# Shaping an antibody against a helix-turn-helix protein

The target is a helix-turn-helix domain protein from Bacillales, and the sequence used here may be just one domain of it. The site spans helices and adjoining loops, mixing charged and hydrophobic side chains.

Target sequence: MRVLIKLDKILNERDMSQHELSRLTGIRQPSVNEMCRNQTQRLPLDNLAKICEVLECDISDVLELKRD

Starting antibody Fv: VH: QVQLQQSGAEVKKPGSSVKVSCKASGGNFSREVTSWVRQAPGQGLEWMGGILVKYDSINYAQKFQGRVTITADESTSTAYMELSSLRSEDTAVYYCAQTYKGLRILFYWGKGTLVTVSS VL: SYVLTQPPSASGTPGQRVAISCSGSNSYFAKMNIHWYQQLPGAAPKLLIYSNDKRASGVPDRFSGSNSGTSASLAISRLQSEDEADYYCAARDKDLETTVFGGGTKVTVL

Computed backbone of the complex, before any changes:
Amino acid sequence: MRVLIKLDKILNERDMSQHELSRLTGIRQPSVNEMCRNQTQRLPLDNLAKICEVLECDISDVLELKRD
Amino acid sequence: QVQLQQSGAEVKKPGSSVKVSCKASGGNFSREVTSWVRQAPGQGLEWMGGILVKYDSINYAQKFQGRVTITADESTSTAYMELSSLRSEDTAVYYCAQTYKGLRILFYWGKGTLVTVSS
Amino acid sequence: SYVLTQPPSASGTPGQRVAISCSGSNSYFAKMNIHWYQQLPGAAPKLLIYSNDKRASGVPDRFSGSNSGTSASLAISRLQSEDEADYYCAARDKDLETTVFGGGTKVTVL
Repeated sequence: MRVLIKLDKILNERDMSQHELSRLTGIRQPSVNEMCRNQTQRLPLDNLAKICEVLECDISDVLELKRD
Repeated sequence: QVQLQQSGAEVKKPGSSVKVSCKASGGNFSREVTSWVRQAPGQGLEWMGGILVKYDSINYAQKFQGRVTITADESTSTAYMELSSLRSEDTAVYYCAQTYKGLRILFYWGKGTLVTVSS
Repeated sequence: SYVLTQPPSASGTPGQRVAISCSGSNSYFAKMNIHWYQQLPGAAPKLLIYSNDKRASGVPDRFSGSNSGTSASLAISRLQSEDEADYYCAARDKDLETTVFGGGTKVTVL
């Protein structure tokens, strides 16, 4: 089992760049990029909250538990 | 379900300014991008700029930078576009258009406002 | 600014298939999602296809879109007389947070 971060998919569906999300959330561009590449090992809860607020979505839209 | 009501047609002299309004009903005005798109007679669509009120985010097409000002009044759900130093080539229909559910895609369109610039 | 290129016109007879291409000025096109608008004579534009291939609500399934990464296409199958309109491709320049439109294609139903 692993956690998949679906942020890149959401941004593409919204026609929104990582730069725009970084600017609207205040999260540093490298952190947004690492989340989009699924290369981050840690996701601060306040960053997750800012993402969900800007994208008007739920945590389950951003995170998925993948089984096998 | 979003309706965009634009102000009426205007006739202007060269060198003056025009301010067009766009009142939104339905939807979430502060969280959607309201854009302005113009179309000169017999010509294509030209994006001028857009505003996202909740985050105070305003963007302009480079061609209009310095001549266009986009503002909004959240209490009335109304966006405004002001174009200054008018020339005859600014004669066009001016549309407002709005995004839907945070998608950066123009789903809803006003009916347009004809602005005529003549001497 | 970024330039989207469409043919100026296309035509067909009722029942035929018409396709309209949209391409960009450089390889940045491969990172763009293409949207399509219909403008009937005297009317405001109306969204037909968004994000390359998704139909807007109420759009008949005879309208379809695709994007190869180097060119996008709007196809109208079973062409009808009411399809006579101008069609615009559009994309967001995500770096500038701006929208660009193609020059438009006038579709004539013969």

HC and LC mark the antibody's heavy and light chains, and residues without a chain label belong to the target. Numbering is sequential along each chain and follows no antibody scheme. All structures and binding effects described here are computed, not measured at the bench. Each round alters the parent sequence, meaning the best design so far.

## Round 1: HC Y55E and LC S51D

HC Tyr55 rests against Leu24 and Val54, while LC Ser51 grazes Glu13. What happens when both become acidic?

Result: Predicted affinity decreases sharply, and the parent sequence stays. The complex cannot be modelled reliably. A charge beside hydrophobic residues may be costly, as may an acid near Glu13, but the effects cannot be separated.

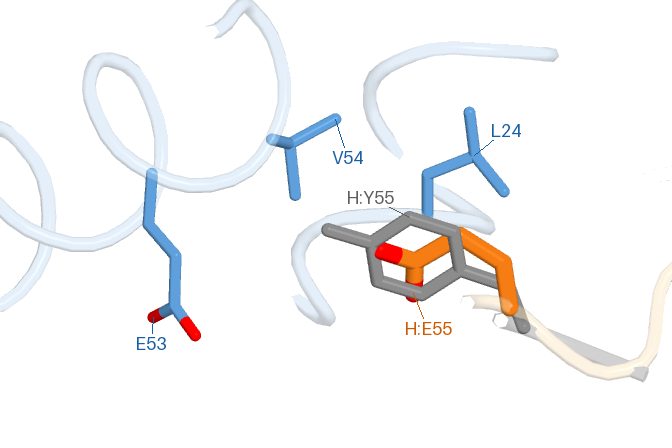
HC Y55E near Leu24, Glu53 and Val54, with the old side chain gray, the new one orange and target residues blue. The close-ups each come from a single predicted structure, whose polar contacts are dashed; the discussion ignores those that don't recur across predictions.

## Round 2: HC S57V

HC Ser57 hydrogen-bonds to Arg23. Does it matter that valine has no hydroxyl?

Result: Predicted affinity is essentially unchanged, and the substitution is not kept. Valine leans against Arg23, suggesting that the hydrogen bond is replaceable.

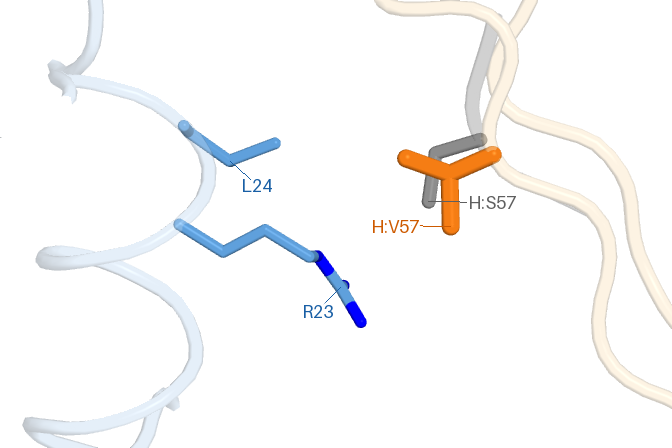
HC S57V beside Arg23 and Leu24.

## Round 3: LC R92Q

LC Arg92 lies against Asp15 and forms a salt bridge with Glu20. How does neutral glutamine compare?

Result: It is expected neither to help nor to hurt, so arginine stays. Glutamine keeps the Asp15 contact without the salt bridge. New contacts may compensate, as HC Arg104 meets Met16 and LC Glu97 hydrogen-bonds to His19.

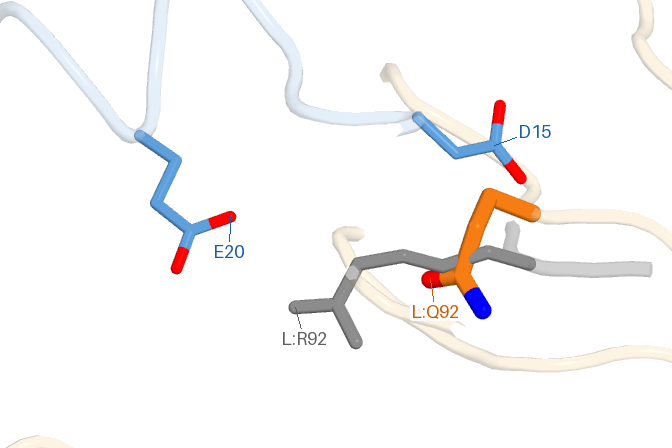
LC R92Q with Asp15 and Glu20.

## Round 4: HC S57W

What if bulky tryptophan replaces HC Ser57, the small hydrogen-bond partner of Arg23?

Result: Predicted affinity holds about level, and serine stays. Tryptophan only brushes Arg23. LC Asn33 gains packing against Asp15 but loses a hydrogen bond to Asn12, and HC Arg104 lets go of Arg14 and Asp15, apparently at little net cost.

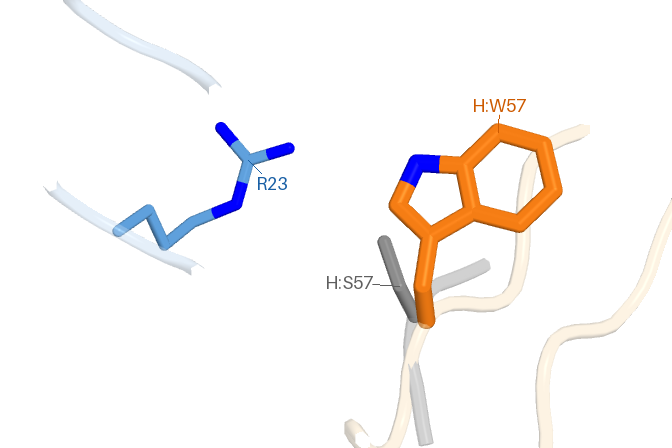
HC S57W next to Arg23.

## Round 5: LC E97R

LC Glu97 forms a salt bridge with Arg23 but also presses against like-charged Glu20. Which way does reversing its charge tip the balance?

Result: The reversal is expected to hurt badly and is dropped. No dependable binding geometry emerges. Repulsion from Arg23 plausibly outweighs any attraction to Glu20.

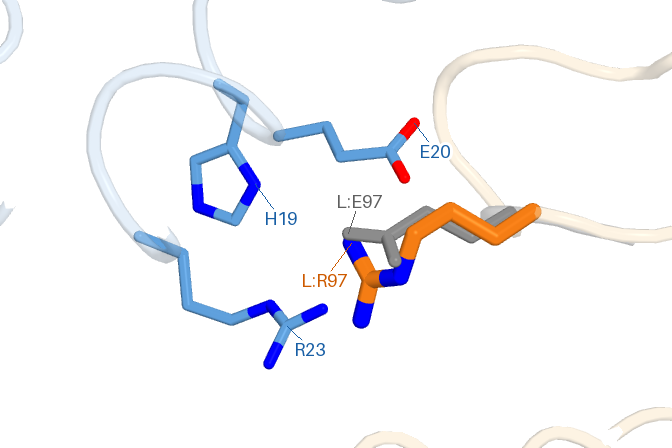
LC E97R among His19, Glu20 and Arg23.

## Round 6: HC G102A

HC Gly102, in CDR-H3, makes only glancing contact with Arg14 and Met16. What does adding a methyl group do?

Result: Predicted affinity increases, and HC G102A enters the parent sequence. Alanine nestles against Leu55 and Glu56, probably filling space while steadying the loop. The gain comes even though HC Arg31 leaves Glu56, acidic HC Glu32 approaches it, and LC Lys94 releases Ser17.

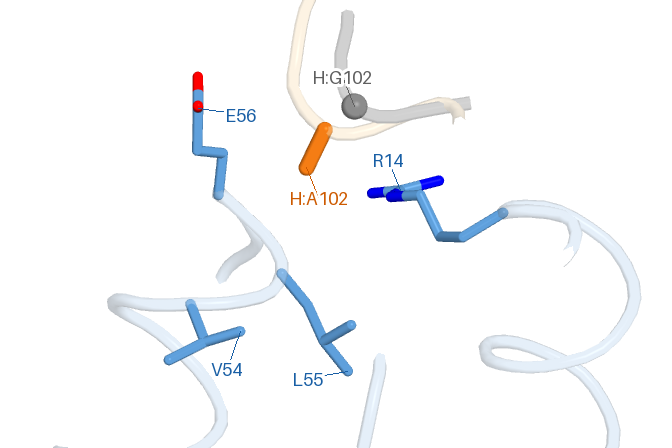
HC G102A with Arg14, Val54, Leu55 and Glu56.

## Round 7: LC R92Y and LC E97N

LC Arg92 now hydrogen-bonds to the Asp15 backbone as well as pairing with Glu20, and LC Glu97 pairs with Arg23. Can tyrosine and asparagine stand in for them?

Result: There is a large decrease in predicted affinity, so neither is kept. Tyrosine rests on Asp15, and asparagine scarcely reaches Glu20. Both salt bridges vanish and HC Leu52 leaves Leu24, which suggests a disturbance spreading beyond CDR-L3.

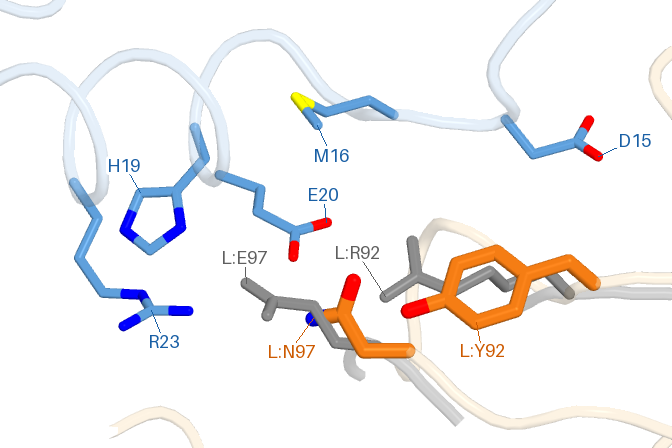
LC R92Y and LC E97N near Asp15, Glu20 and Arg23.

## Round 8: HC R104K and LC S51D

HC Arg104 bonds backbone to backbone with Arg14, contacts Asp15 and forms a salt bridge with Glu20. LC Ser51 skims Glu13. How do lysine and aspartate fare in their places?

Result: Together they are expected to hurt greatly and are discarded. The model finds no trustworthy arrangement. LC S51D also appears in round 1, making repulsion from Glu13 a suspect, though neither round isolates it.

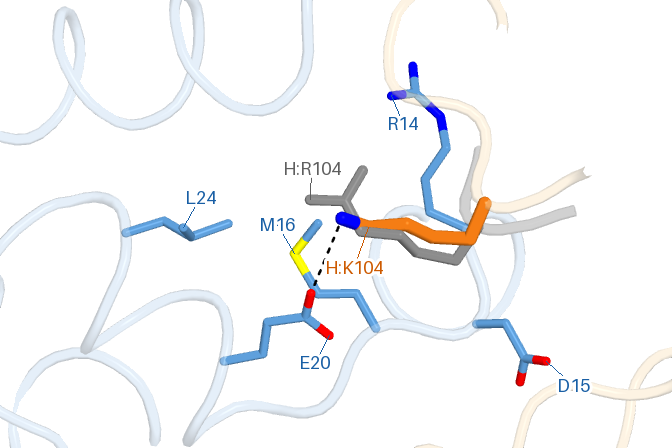
HC R104K with Arg14, Asp15 and Glu20.

## Round 9: LC R92Y

LC Arg92 holds Glu20 and the backbone of Asp15. What does tyrosine do here on its own?

Result: Predicted affinity decreases steeply, and arginine remains. Tyrosine contacts Asp15 and hydrogen-bonds to Glu20, but LC Lys94 loses its salt bridge to Asp15, and hydrogen bonds to Arg14 and Asn12 break. Since glutamine is tolerated in round 3, the bulky ring is a likelier cause than the missing charge.

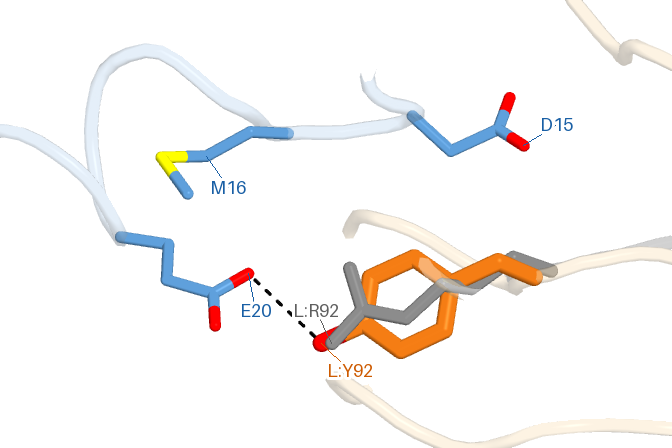
LC R92Y beside Asp15, Met16 and Glu20.

## Round 10: HC L52D

HC Leu52, in CDR-H2, sits against Leu24, next to Arg23. What follows if it becomes aspartate?

Result: The substitution is expected to hurt severely and is set aside. Aspartate forms a salt bridge with Arg23, but HC Tyr55 shifts from Val54 toward Arg23, HC Ser57 loses its hydrogen bond, and HC Lys54 loses a salt bridge to Glu53. The new charge pair seems a poor trade for hydrophobic packing.

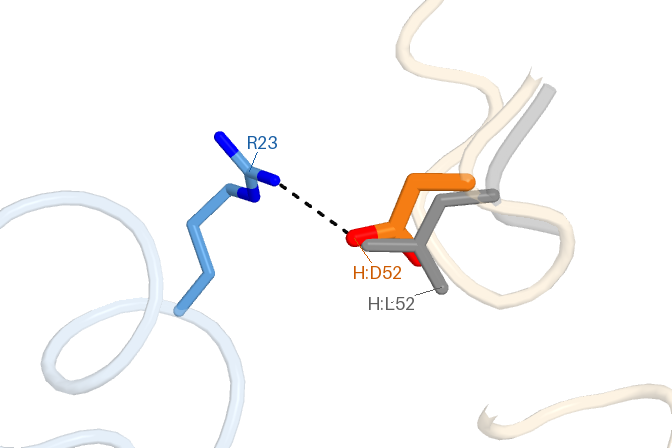
HC L52D near Arg23, with the old binder overlaid on the new pose.

## Round 11: HC R31L and HC L52P

In this parent sequence HC Arg31 pairs with Glu53, while HC Leu52 touches Leu24. How do leucine and proline serve there?

Result: Predicted affinity decreases by a wide margin, and both are dropped. Leucine lies against Glu56, while proline gives up Leu24 and hardly reaches Arg23. HC Tyr55 again loses Val54, so disrupted hydrophobic packing is a plausible cause, although either substitution could contribute.

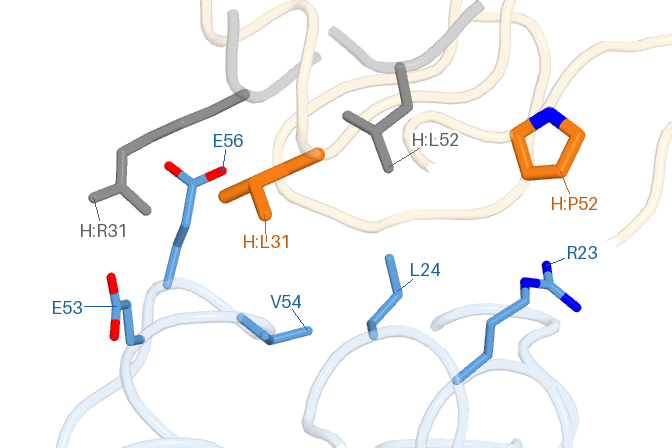
HC R31L and HC L52P with Arg23, Leu24, Glu53, Val54 and Glu56.

## Round 12: HC L103I and HC R104K

HC Leu103 leans on Arg14, and HC Arg104 engages Arg14, Asp15 and Glu20. What comes of swapping each for a close chemical relative?

Result: The pair is expected to hurt and is not adopted. Isoleucine and lysine make the same contacts as their predecessors, so the contacts do not explain the decrease.

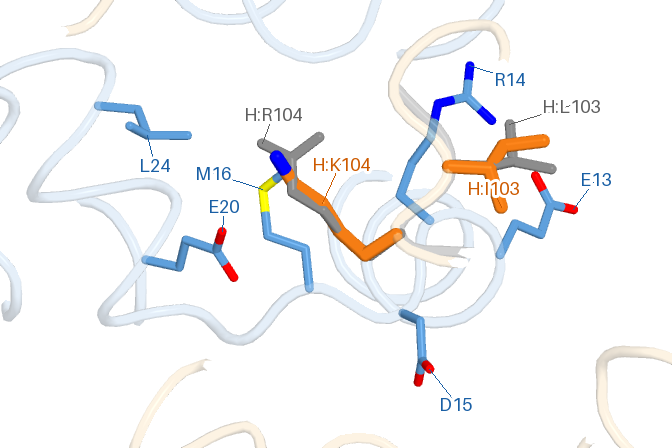
HC L103I and HC R104K near Arg14, Asp15 and Glu20.

## Round 13: HC S57P

HC Ser57 still hydrogen-bonds to Arg23. How does the position respond to proline?

Result: Predicted affinity decreases, leaving the parent sequence as it is. Proline makes only faint contact with Arg23. Valine and tryptophan lose the same hydrogen bond without penalty, so proline's constraint on the backbone is the likelier problem.

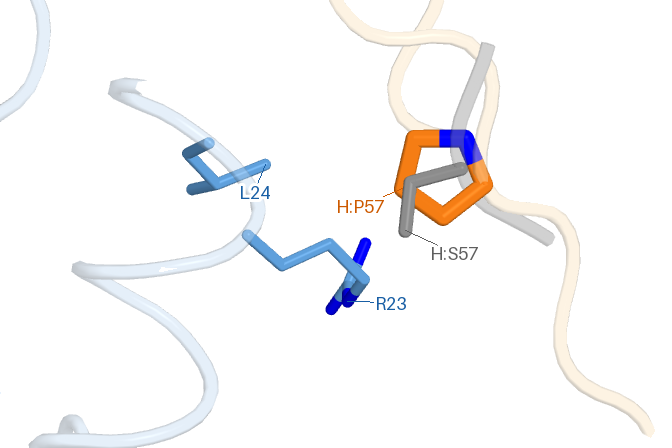
HC S57P beside Arg23 and Leu24.

## Round 14: HC V53P

HC Val53, also in CDR-H2, has no lasting contact with the target. What does proline do here?

Result: It is expected to help, and HC V53P joins the parent sequence. Proline makes no steady contact either, though HC Lys101 gains a backbone hydrogen bond to Arg14. The benefit is presumably indirect, perhaps from favoring a useful loop shape.

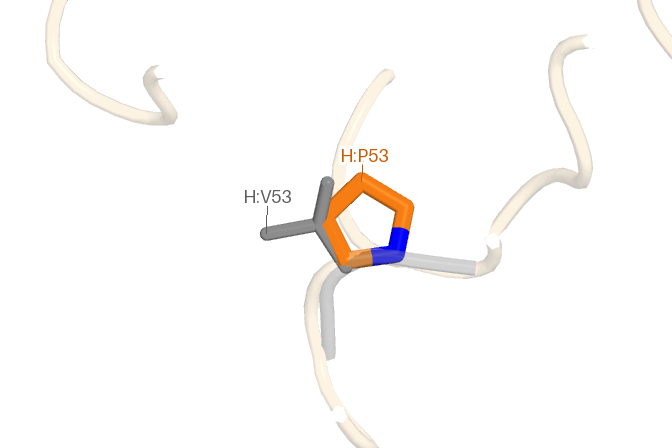
HC V53P, with no target residue near enough to be drawn.

## Round 15: HC Y55L

HC Tyr55 spans Leu24 and Val54. How does leucine, smaller but hydrophobic, compare?

Result: Predicted affinity decreases, so tyrosine stays. Leucine keeps Leu24 but misses Val54, and HC Lys54 loses its salt bridge to Glu53. The reach of the ring appears to matter.

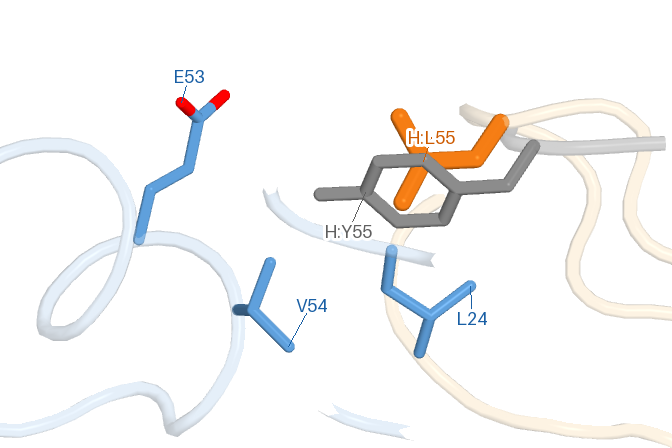
HC Y55L with Leu24, Glu53 and Val54.

## Round 16: HC R31N and HC L103M

HC Arg31 forms a salt bridge with Glu53, and HC Leu103 rests on Arg14. What happens with asparagine and methionine?

Result: Predicted affinity increases, and both are carried forward. Asparagine hydrogen-bonds to the Glu53 backbone and to Glu56, against which it also packs, while methionine keeps the Arg14 contact. HC Asn28 gains a hydrogen bond to Glu56 and HC Lys54 settles against Glu53, though LC Arg92 loses its bond to the Asp15 backbone. The new polar network may explain the gain, but neither substitution is tested alone.

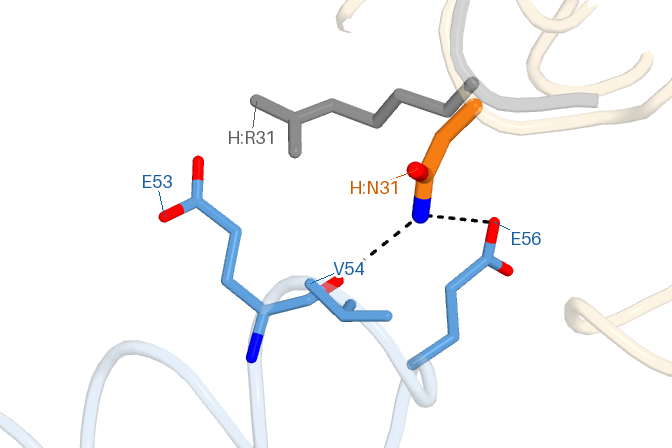
HC R31N near Glu53, Val54 and Glu56.

## Round 17: HC Y55D

HC Tyr55 covers Leu24 and Val54, with Arg23 close by. What does aspartate make of these neighbors?

Result: This substitution is expected to hurt and is not kept. Aspartate pairs with Arg23 and still touches Leu24, but Val54 is lost, and HC Asn31 loses its bond to Glu53 and its packing against Glu56. As with leucine, the shorter side chain seems unable to span the patch.

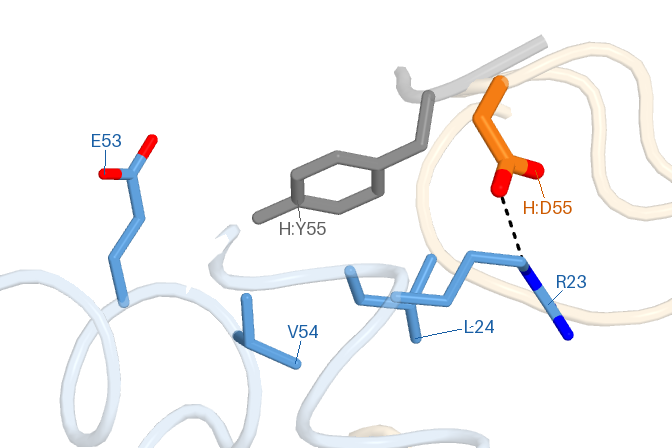
HC Y55D with Arg23, Leu24, Glu53 and Val54.

## The resulting design

The best design carries HC R31N, V53P, G102A and L103M, with LC unchanged. Its predicted affinity is far higher than at the start, and its interface is modelled with confidence.

Final sequence: VH: QVQLQQSGAEVKKPGSSVKVSCKASGGNFSNEVTSWVRQAPGQGLEWMGGILPKYDSINYAQKFQGRVTITADESTSTAYMELSSLRSEDTAVYYCAQTYKAMRILFYWGKGTLVTVSS VL: SYVLTQPPSASGTPGQRVAISCSGSNSYFAKMNIHWYQQLPGAAPKLLIYSNDKRASGVPDRFSGSNSGTSASLAISRLQSEDEADYYCAARDKDLETTVFGGGTKVTVL

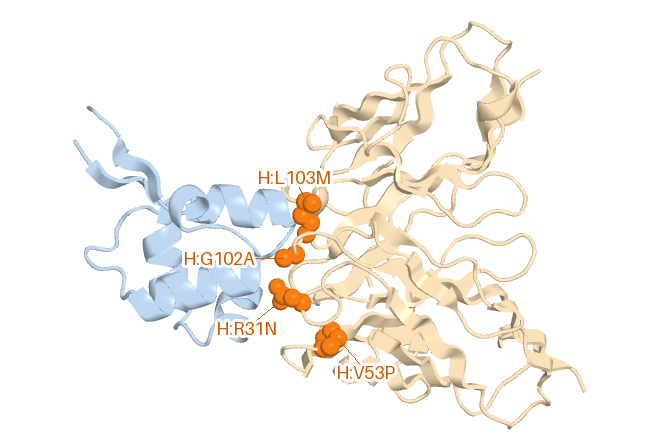
The final complex, with the target pale blue, the binder pale orange and side chains that differ from the start as orange spheres.

## What this target wants from a binder

The predictions favor hydrophobic cover for Leu24 and Val54, supplied by HC Leu52 and the ring of HC Tyr55, along with a small HC Ala102 against Leu55 and Glu56. Around Glu53 and Glu56, the preferred design offers hydrogen-bonding HC Asn28 and HC Asn31 and positive HC Lys54. HC Pro53 appears to help indirectly.

Across the site, HC Met103 and HC Arg104 hold Arg14, while polar LC Asn33, LC His35 and LC Lys94 surround Asp15. The predictions favor keeping HC Arg104 opposite Glu20 and acidic LC Glu97 opposite Arg23. There is some latitude, since LC position 92 accepts glutamine and HC position 57 accepts valine or tryptophan.

They disfavor acids at HC positions 52 and 55, even when these pair with Arg23, as well as a shorter side chain at HC 55, proline at HC 57, tyrosine at LC 92 and arginine at LC 97. HC R104K, HC L52P and LC S51D also warrant caution, although they are tested only alongside other substitutions.